User: What stands out at this binding site on the BolA family transcriptional regulator from a Bdellovibrionales bacterium? The binder is a 64-residue minibinder.

Target: MSLEHRIKEKIQEHLQPEFFEIVNESSKHAHGSAESHFKILVVSKAFQGMNRIARQRLIFNLLGEEMQQGVHALAQKALTPEEWNTNNSEFKTPDCKGN

Starting binder: NRKIIKELRDFQSMKARFFGLGSKKFLRREEKIFKALENGEISADTALDKMDELFDEFADHPND

Backbone model:
């Protein structure tokens, strides 16, 4: 089972996101394996009441095994559904253009 | 503000221990970002972004 699949499974199991997206960015880096660099977007009610630092810490702790097995860069965007819907007016950010 | 700065320092310290990062070069780069934040030159969101870039750079070269 790939690290990408394991990350998806853990996020879905523990955070039950209303929206989740993962991109393997490992080919952009000269060093590291084929599954070393990921970018994720997680939209979940679990983030309610949490600042951005706390959300990143939660995800980092959740994925500790995957980080030990070769993932050493995880760029993450963690939003509540309310934040996602508020910022969802036509996906103005560059991160949303990839759809 | 001091609460957000402390939270960021604690999280970055945890990540540095996890990846085994602590060389003089890494620490100098990290402290430069914290000083900019403490001096009001950058926001906490910007500092977090810069820390993510720093960790990504050094995770490939943990002994640098």
């Amino acid at each position: 089972m790939s690290l990408e699949h394991r990350i998806k499974e853990k996020i879905q199991e523990h955070l039950q996101p209303e929206f989740f997206e993962i991109v393997n960015e490992s080919s952009k880096h000269a060093h590291g394996s084929a599954e070393s660099h990921f970018k994720i977007l997680v939209v979940s009610k679990a983030f309610q009441g949490m600042n951005r630092i706390a959300r990143q810490r939660l995800i980092f702790n959740l994925l500790g095994e995957e980080m030990q097995q070769g993932v050493h860069a995880l760029a993450q965007k963690a939003l509540t559904p309310e934040e996602w819907n508020t910022n969802n007016s036509e996906f103005k950010t560059p991160d949303c253009k990839g759809n | 503000n001091r609460k957000i700065i402390k939270e960021l320092r604690d999280f970055q310290s945890m990540k540095a221990r996890f990846f085994g990062l602590g060389s003089k070069k890494f620490l100098r780069r990290e402290e430069k970002i914290f000083k900019a934040l403490e001096n009001g030159e950058i926001s906490a969101d910007t500092a977090l972004d810069k820390m993510d870039e720093l960790f990504d750079e050094f995770a490939d070269h943990p002994n640098d």

Advisor: A phenylalanine on a target helix, F60, surrounded by the binder's F11, M14, K15, F18 and F19. Those belong to the binder's first helix, which also covers target I53, while its third helix reaches target R52 and H72. All the complexes here are computer models, so every outcome is a prediction rather than a measurement.

User: What does the binder mutation F11Y do?

Advisor: Predicted binding is unchanged, so the starting sequence remains the working design. Tyrosine keeps the ring's contacts with target I53, Q56, R57 and F60 and adds a hydrogen bond to Q56. The binder's third helix gains some hydrogen bonds and loses others, which may even things out.

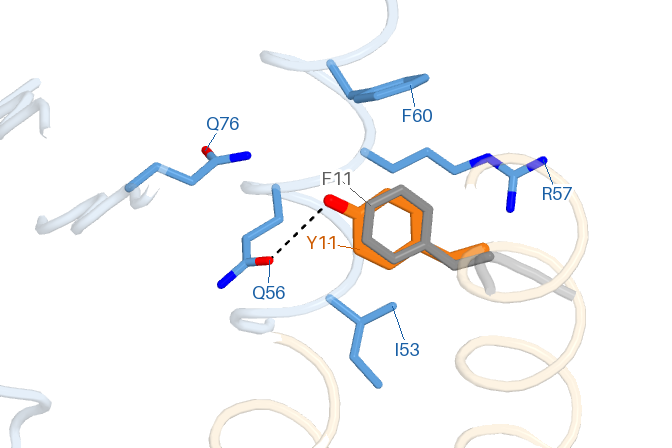
F11Y beside target I53, Q56, R57, F60 and Q76, with the old side chain gray, the new one orange and target residues blue. Here and below, any dashes link polar atoms that lie close in one sampled model; the description keeps to bonds found in a majority of the models.

User: And F11Y together with E7Q, L8T and D60L?

Advisor: Predicted affinity is far lower, and no reliable bound arrangement emerges. Binder E7 normally hydrogen-bonds to target N51 and joins L8 against target I53, while binder D60 bonds to target H31 and H72. Disturbing both helices may be too much, but no single mutation can be blamed.

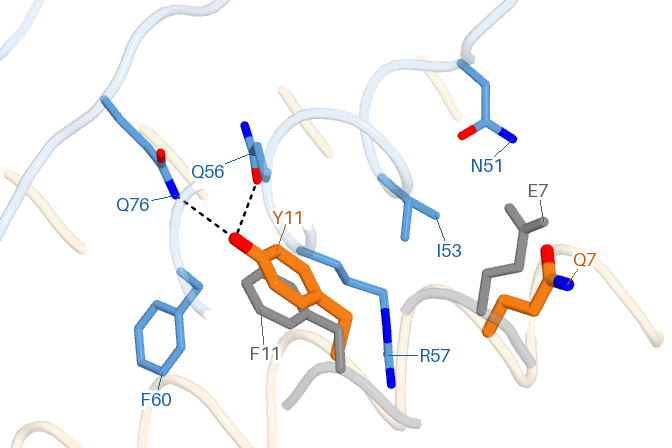
F11Y and E7Q with target N51, I53, Q56, R57, F60 and Q76.

User: What about E7N alone?

Advisor: It is predicted to diminish binding, and the binder's placement becomes uncertain. Asparagine is shorter than glutamate and uncharged, so it may be unable to bond to target N51 while also lying against I53.

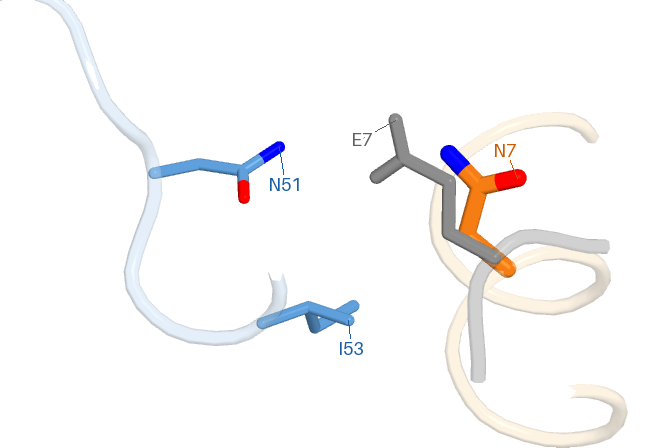
E7N near target N51 and I53.

User: How does D56E fare in the third helix?

Advisor: Predicted affinity stays about level. The aspartate bonds to target H37 and touches A73, whereas the longer glutamate only grazes target H29 and K97. Those original contacts seem dispensable, though small shifts elsewhere could compensate.

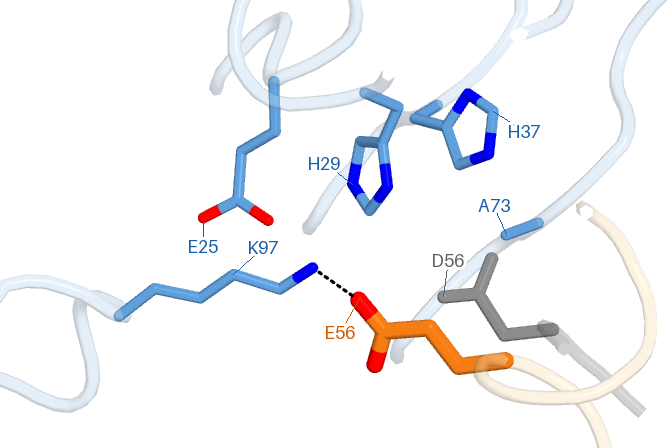
D56E with target E25, H29, H37, A73 and K97.

User: What happens with L48Y, on the same helix?

Advisor: The binder is predicted to bind more weakly. Leucine rests against target R52 and Q56, and tyrosine trades the Q56 contact for I53. The bulky, rigid ring probably fits this spot less well.

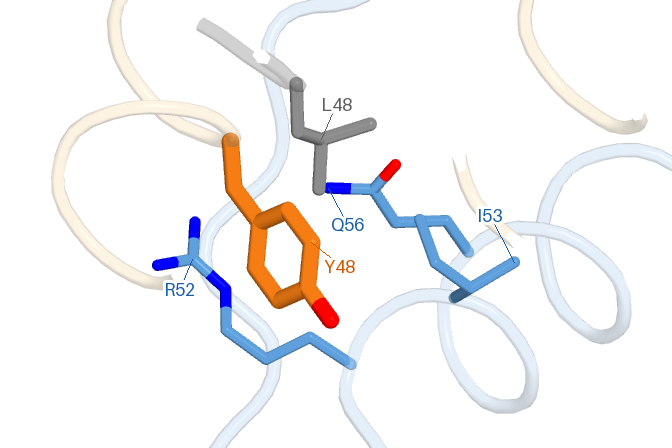
L48Y beside target R52, I53 and Q56.

User: And F18Y, back on the first helix?

Advisor: Predicted binding is essentially unchanged. Both rings touch target F60, but tyrosine leaves target M67 and Q68 for G64. The exact seating of this ring appears to matter little.

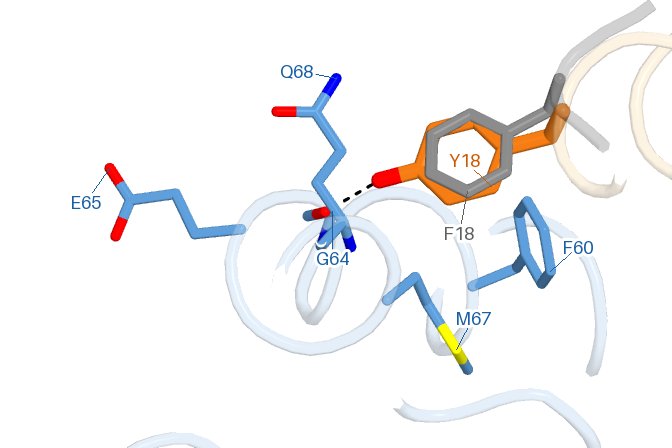
F18Y with target F60, G64, E65, M67 and Q68.

User: What does M14Q do?

Advisor: Predicted binding is improved, and this becomes the working design. Methionine simply lies against target R57 and F60. Glutamine, of similar length, keeps the F60 contact and hydrogen-bonds to target R57 and N61. An amide tip likely suits the polar border of this hydrophobic patch.

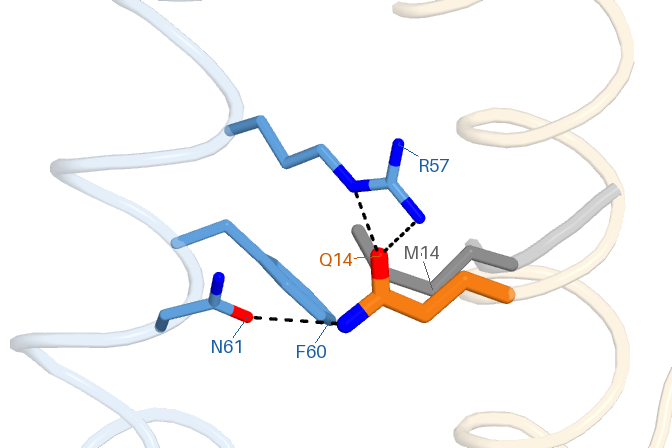
M14Q beside target R57, F60 and N61.

User: How does F11Y behave with Q14 in place?

Advisor: Again, predicted affinity hardly moves, and F11 stays. Either ring contacts target I53, Q56, R57 and F60, this time without an added hydrogen bond. The ring seems to do the work, with the hydroxyl merely tolerated.

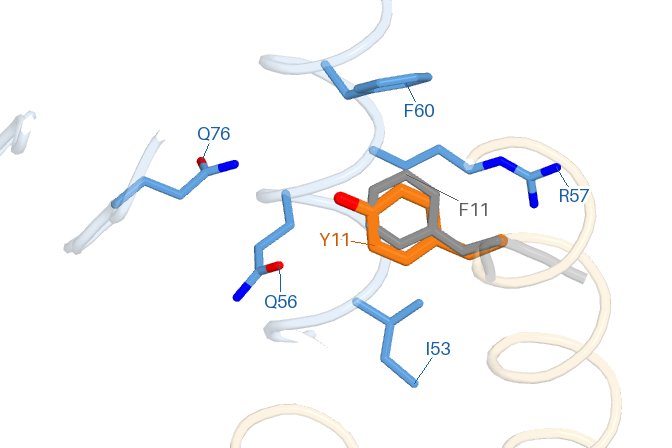
F11Y with target I53, Q56, R57, F60 and Q76.

User: What about its neighbor, with D10V?

Advisor: Predicted binding is reduced. The aspartate only brushes target R57, and valine makes no lasting contact. Losing a negative charge near that arginine could be the cost, as could valine's poor fit to helices.

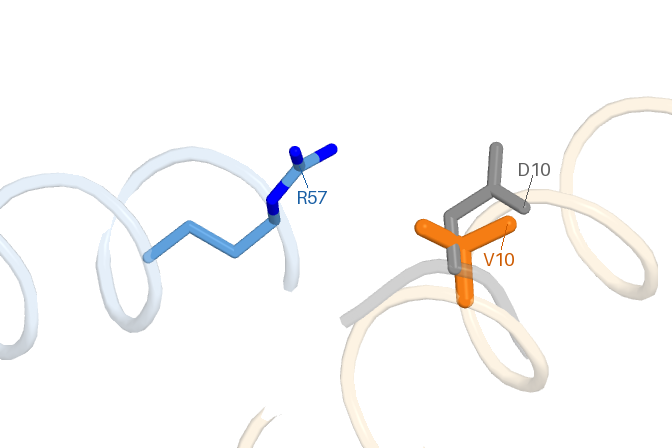
D10V near target R57.

User: And D52N in the binder's third helix?

Advisor: This mutation is predicted to boost binding and joins the working design. The aspartate makes only glancing contact with target Q56, while asparagine forms a hydrogen bond to it. An amide can both donate and accept such bonds, which plausibly makes it a better partner for glutamine.

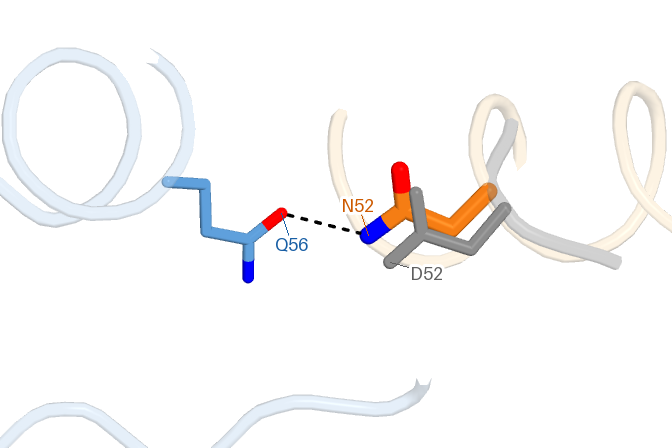
D52N beside target Q56.

User: What follows from L8Q?

Advisor: Predicted affinity is lower. Glutamine still touches target I53, as leucine does, but a polar amide is presumably a poorer cover for that hydrocarbon side chain.

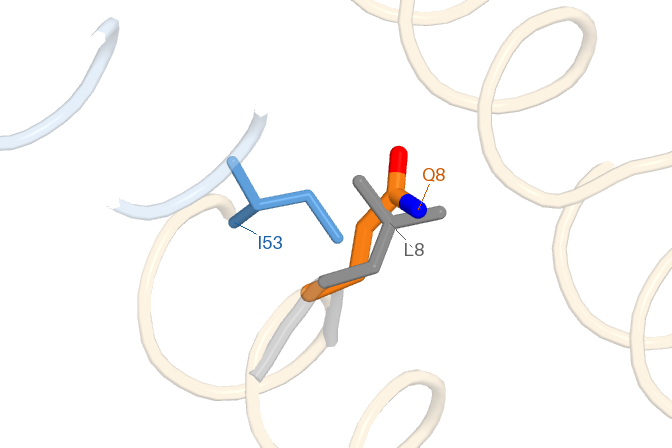
L8Q beside target I53.

User: And a ring at that position, L8H?

Advisor: It too is predicted to bind more weakly. Histidine keeps the contact with target I53, and binder D45 gains some packing against target R52. Both polar replacements suggest that position 8 needs hydrophobic character as well as contact.

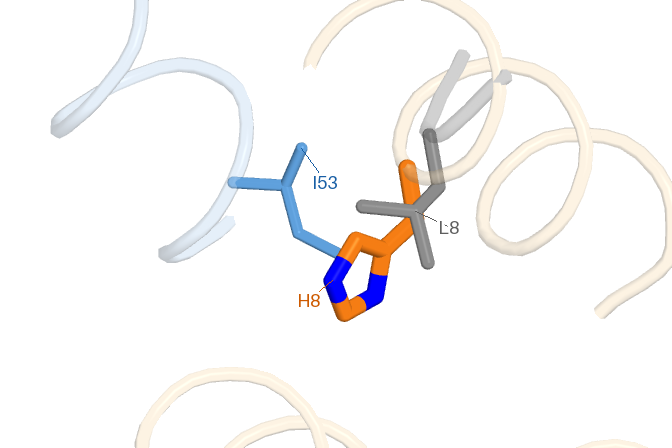
L8H beside target I53.

User: What about a round combining E7F, F18L, D45Y and L48Y?

Advisor: Predicted binding is sharply reduced, with no dependable model of the complex. The mutations remove the acid that bonds to target N51 and one that pairs with target R52, and alter the side chains beside target F60 and Q56. L48Y was already unfavorable alone, but the shares of this loss cannot be separated.

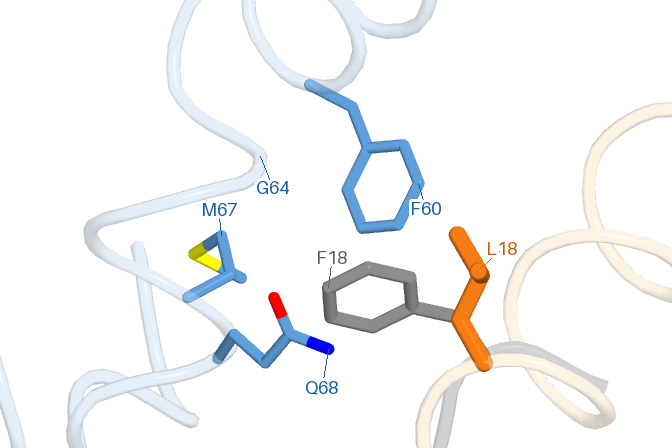
F18L laid onto the earlier design's pose, with target F60, G64, M67 and Q68.

User: What does E31N do in the second helix?

Advisor: It leaves predicted binding about where it was and is not kept. Neither side chain has a stable contact with the target, so there is little at the interface to alter.

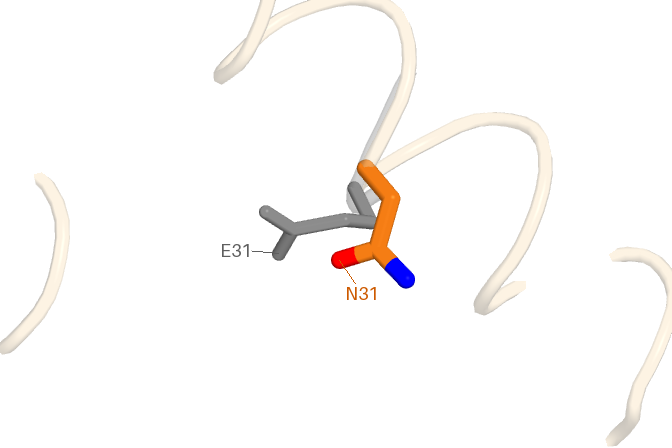
E31N, with no target residue close enough to draw.

User: How about D10E?

Advisor: Predicted affinity is unchanged, so D10 stays. Glutamate turns a faint contact with target R57 into a salt bridge, while binder D56 loses touch with target A73. Considered with D10V, this suggests that an acid is useful here but a direct ion pair adds little.

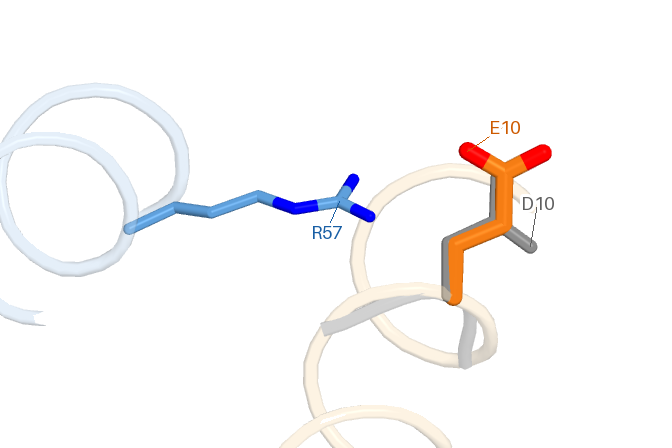
D10E beside target R57.

User: What comes of I4V, K15R, M51L and A59R together?

Advisor: The binder is predicted to bind more tightly, and all four enter the working design. Alanine 59 only touches target H72, whereas arginine also hydrogen-bonds to the backbone of target M67 and V71, a natural role for a long hydrogen-bond donor. Binder R15 lies on target F60 as lysine did, V4 grazes target I53, and L51 has no consistent target contact. Binder F19 and F55 gain contacts with target Q68 and M67 respectively, while F18 loses M67. This round cannot assign the credit to one mutation.

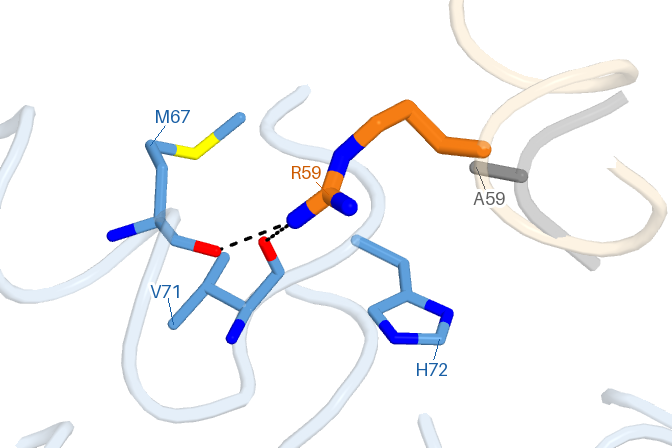
A59R with target M67, V71 and H72.

User: What if position 15 goes back, with R15K?

Advisor: Predicted affinity drops, so R15 stays and evidently contributes in this setting. Both residues touch target F60, so the contacts alone don't explain the difference. Arginine's flat, charged group may sit better against an aromatic ring.

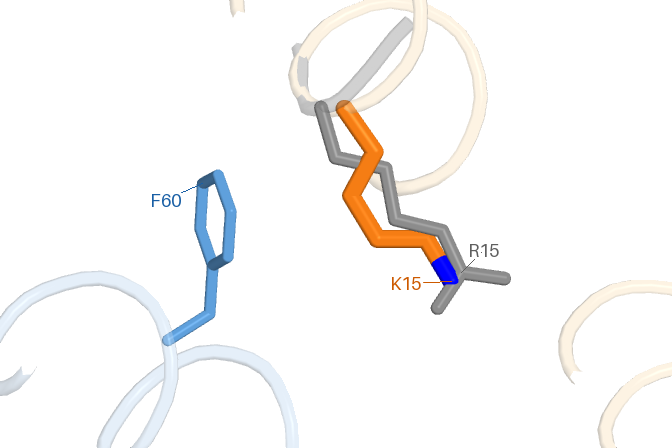
R15K beside target F60.

User: And K50A in the third helix?

Advisor: Predicted binding is unaffected, and the working design keeps K50. Neither lysine nor alanine engages the target steadily, which fits the neutral result.

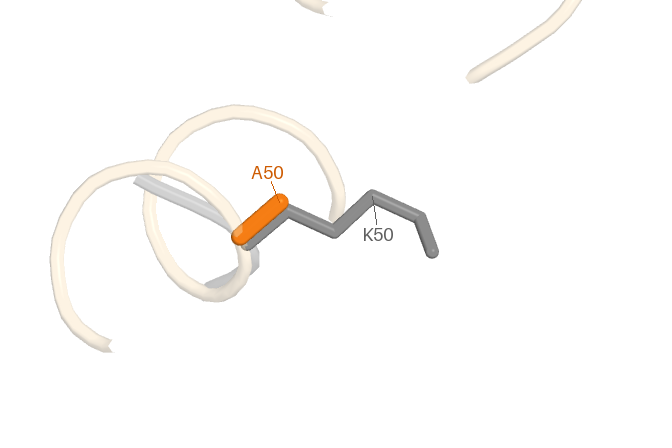
K50A, with no target residue near enough to show.

User: What does F18A do?

Advisor: Predicted binding is improved, and the mutation is kept. Phenylalanine lies against target F60, G64 and Q68. Alanine gives up that packing, and a hydrogen bond involving the backbone now links it to Q68. Removing the ring may let the helix settle closer, which would also fit the lack of gain from the equally bulky tyrosine.

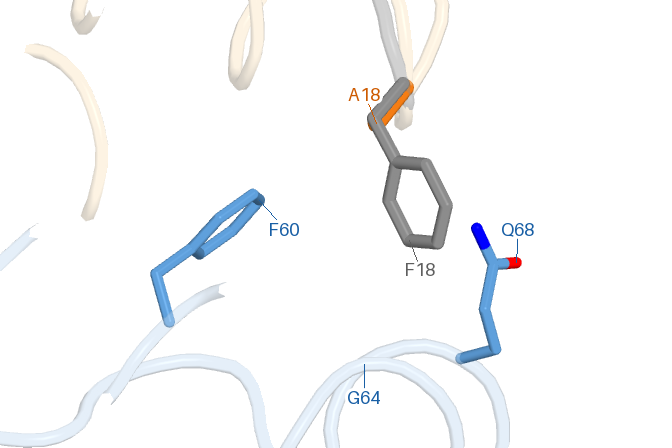
F18A with target F60, G64 and Q68.

User: Which design comes out best overall?

Advisor: The one just reached, carrying I4V, M14Q, K15R, F18A, M51L, D52N and A59R. Its predicted affinity is far higher than the starting binder's, and its interface is modeled with confidence.

Final binder: NRKVIKELRDFQSQRARAFGLGSKKFLRREEKIFKALENGEISADTALDKLNELFDEFRDHPND

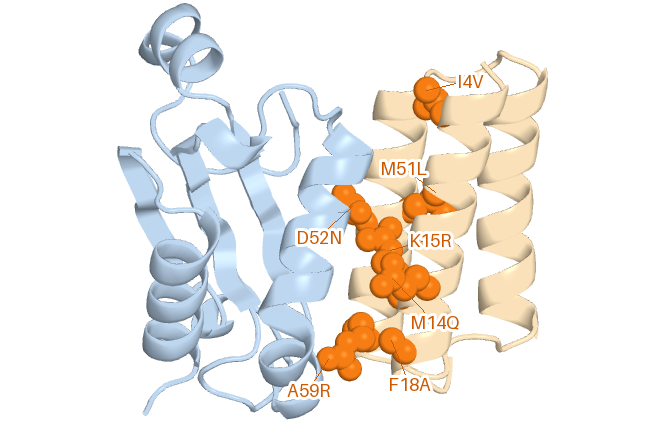
The whole final complex, with the target pale blue, the binder pale orange and side chains that differ from the start as orange spheres.

User: So what does this target want from a binder?

Advisor: The predictions favor a hydrophobic center over target I53 and F60, with leucine at binder positions 8 and 48 and an aromatic ring at 11. Binder F19 and F55 extend that cover to target M67, though neither was varied. Beside target F60, arginine is preferred to lysine at binder position 15, and a small residue to a ring at 18.

Around that center, the models favor well-matched polar partners: binder E7 for target N51, Q14 for target R57 and N61, N52 for target Q56, and an acid at binder position 10. The best design also pairs binder D45 and D49 with target R52, R59 with the backbone of target M67 and V71, and D60 with target H37 and H72, although their separate contributions are untested.

The predictions argue against polar residues at binder position 8, asparagine at 7, valine at 10 and tyrosine at 48, and against replacing several established polar and hydrophobic contacts at once. An extra hydrogen bond or salt bridge does not by itself guarantee higher predicted affinity.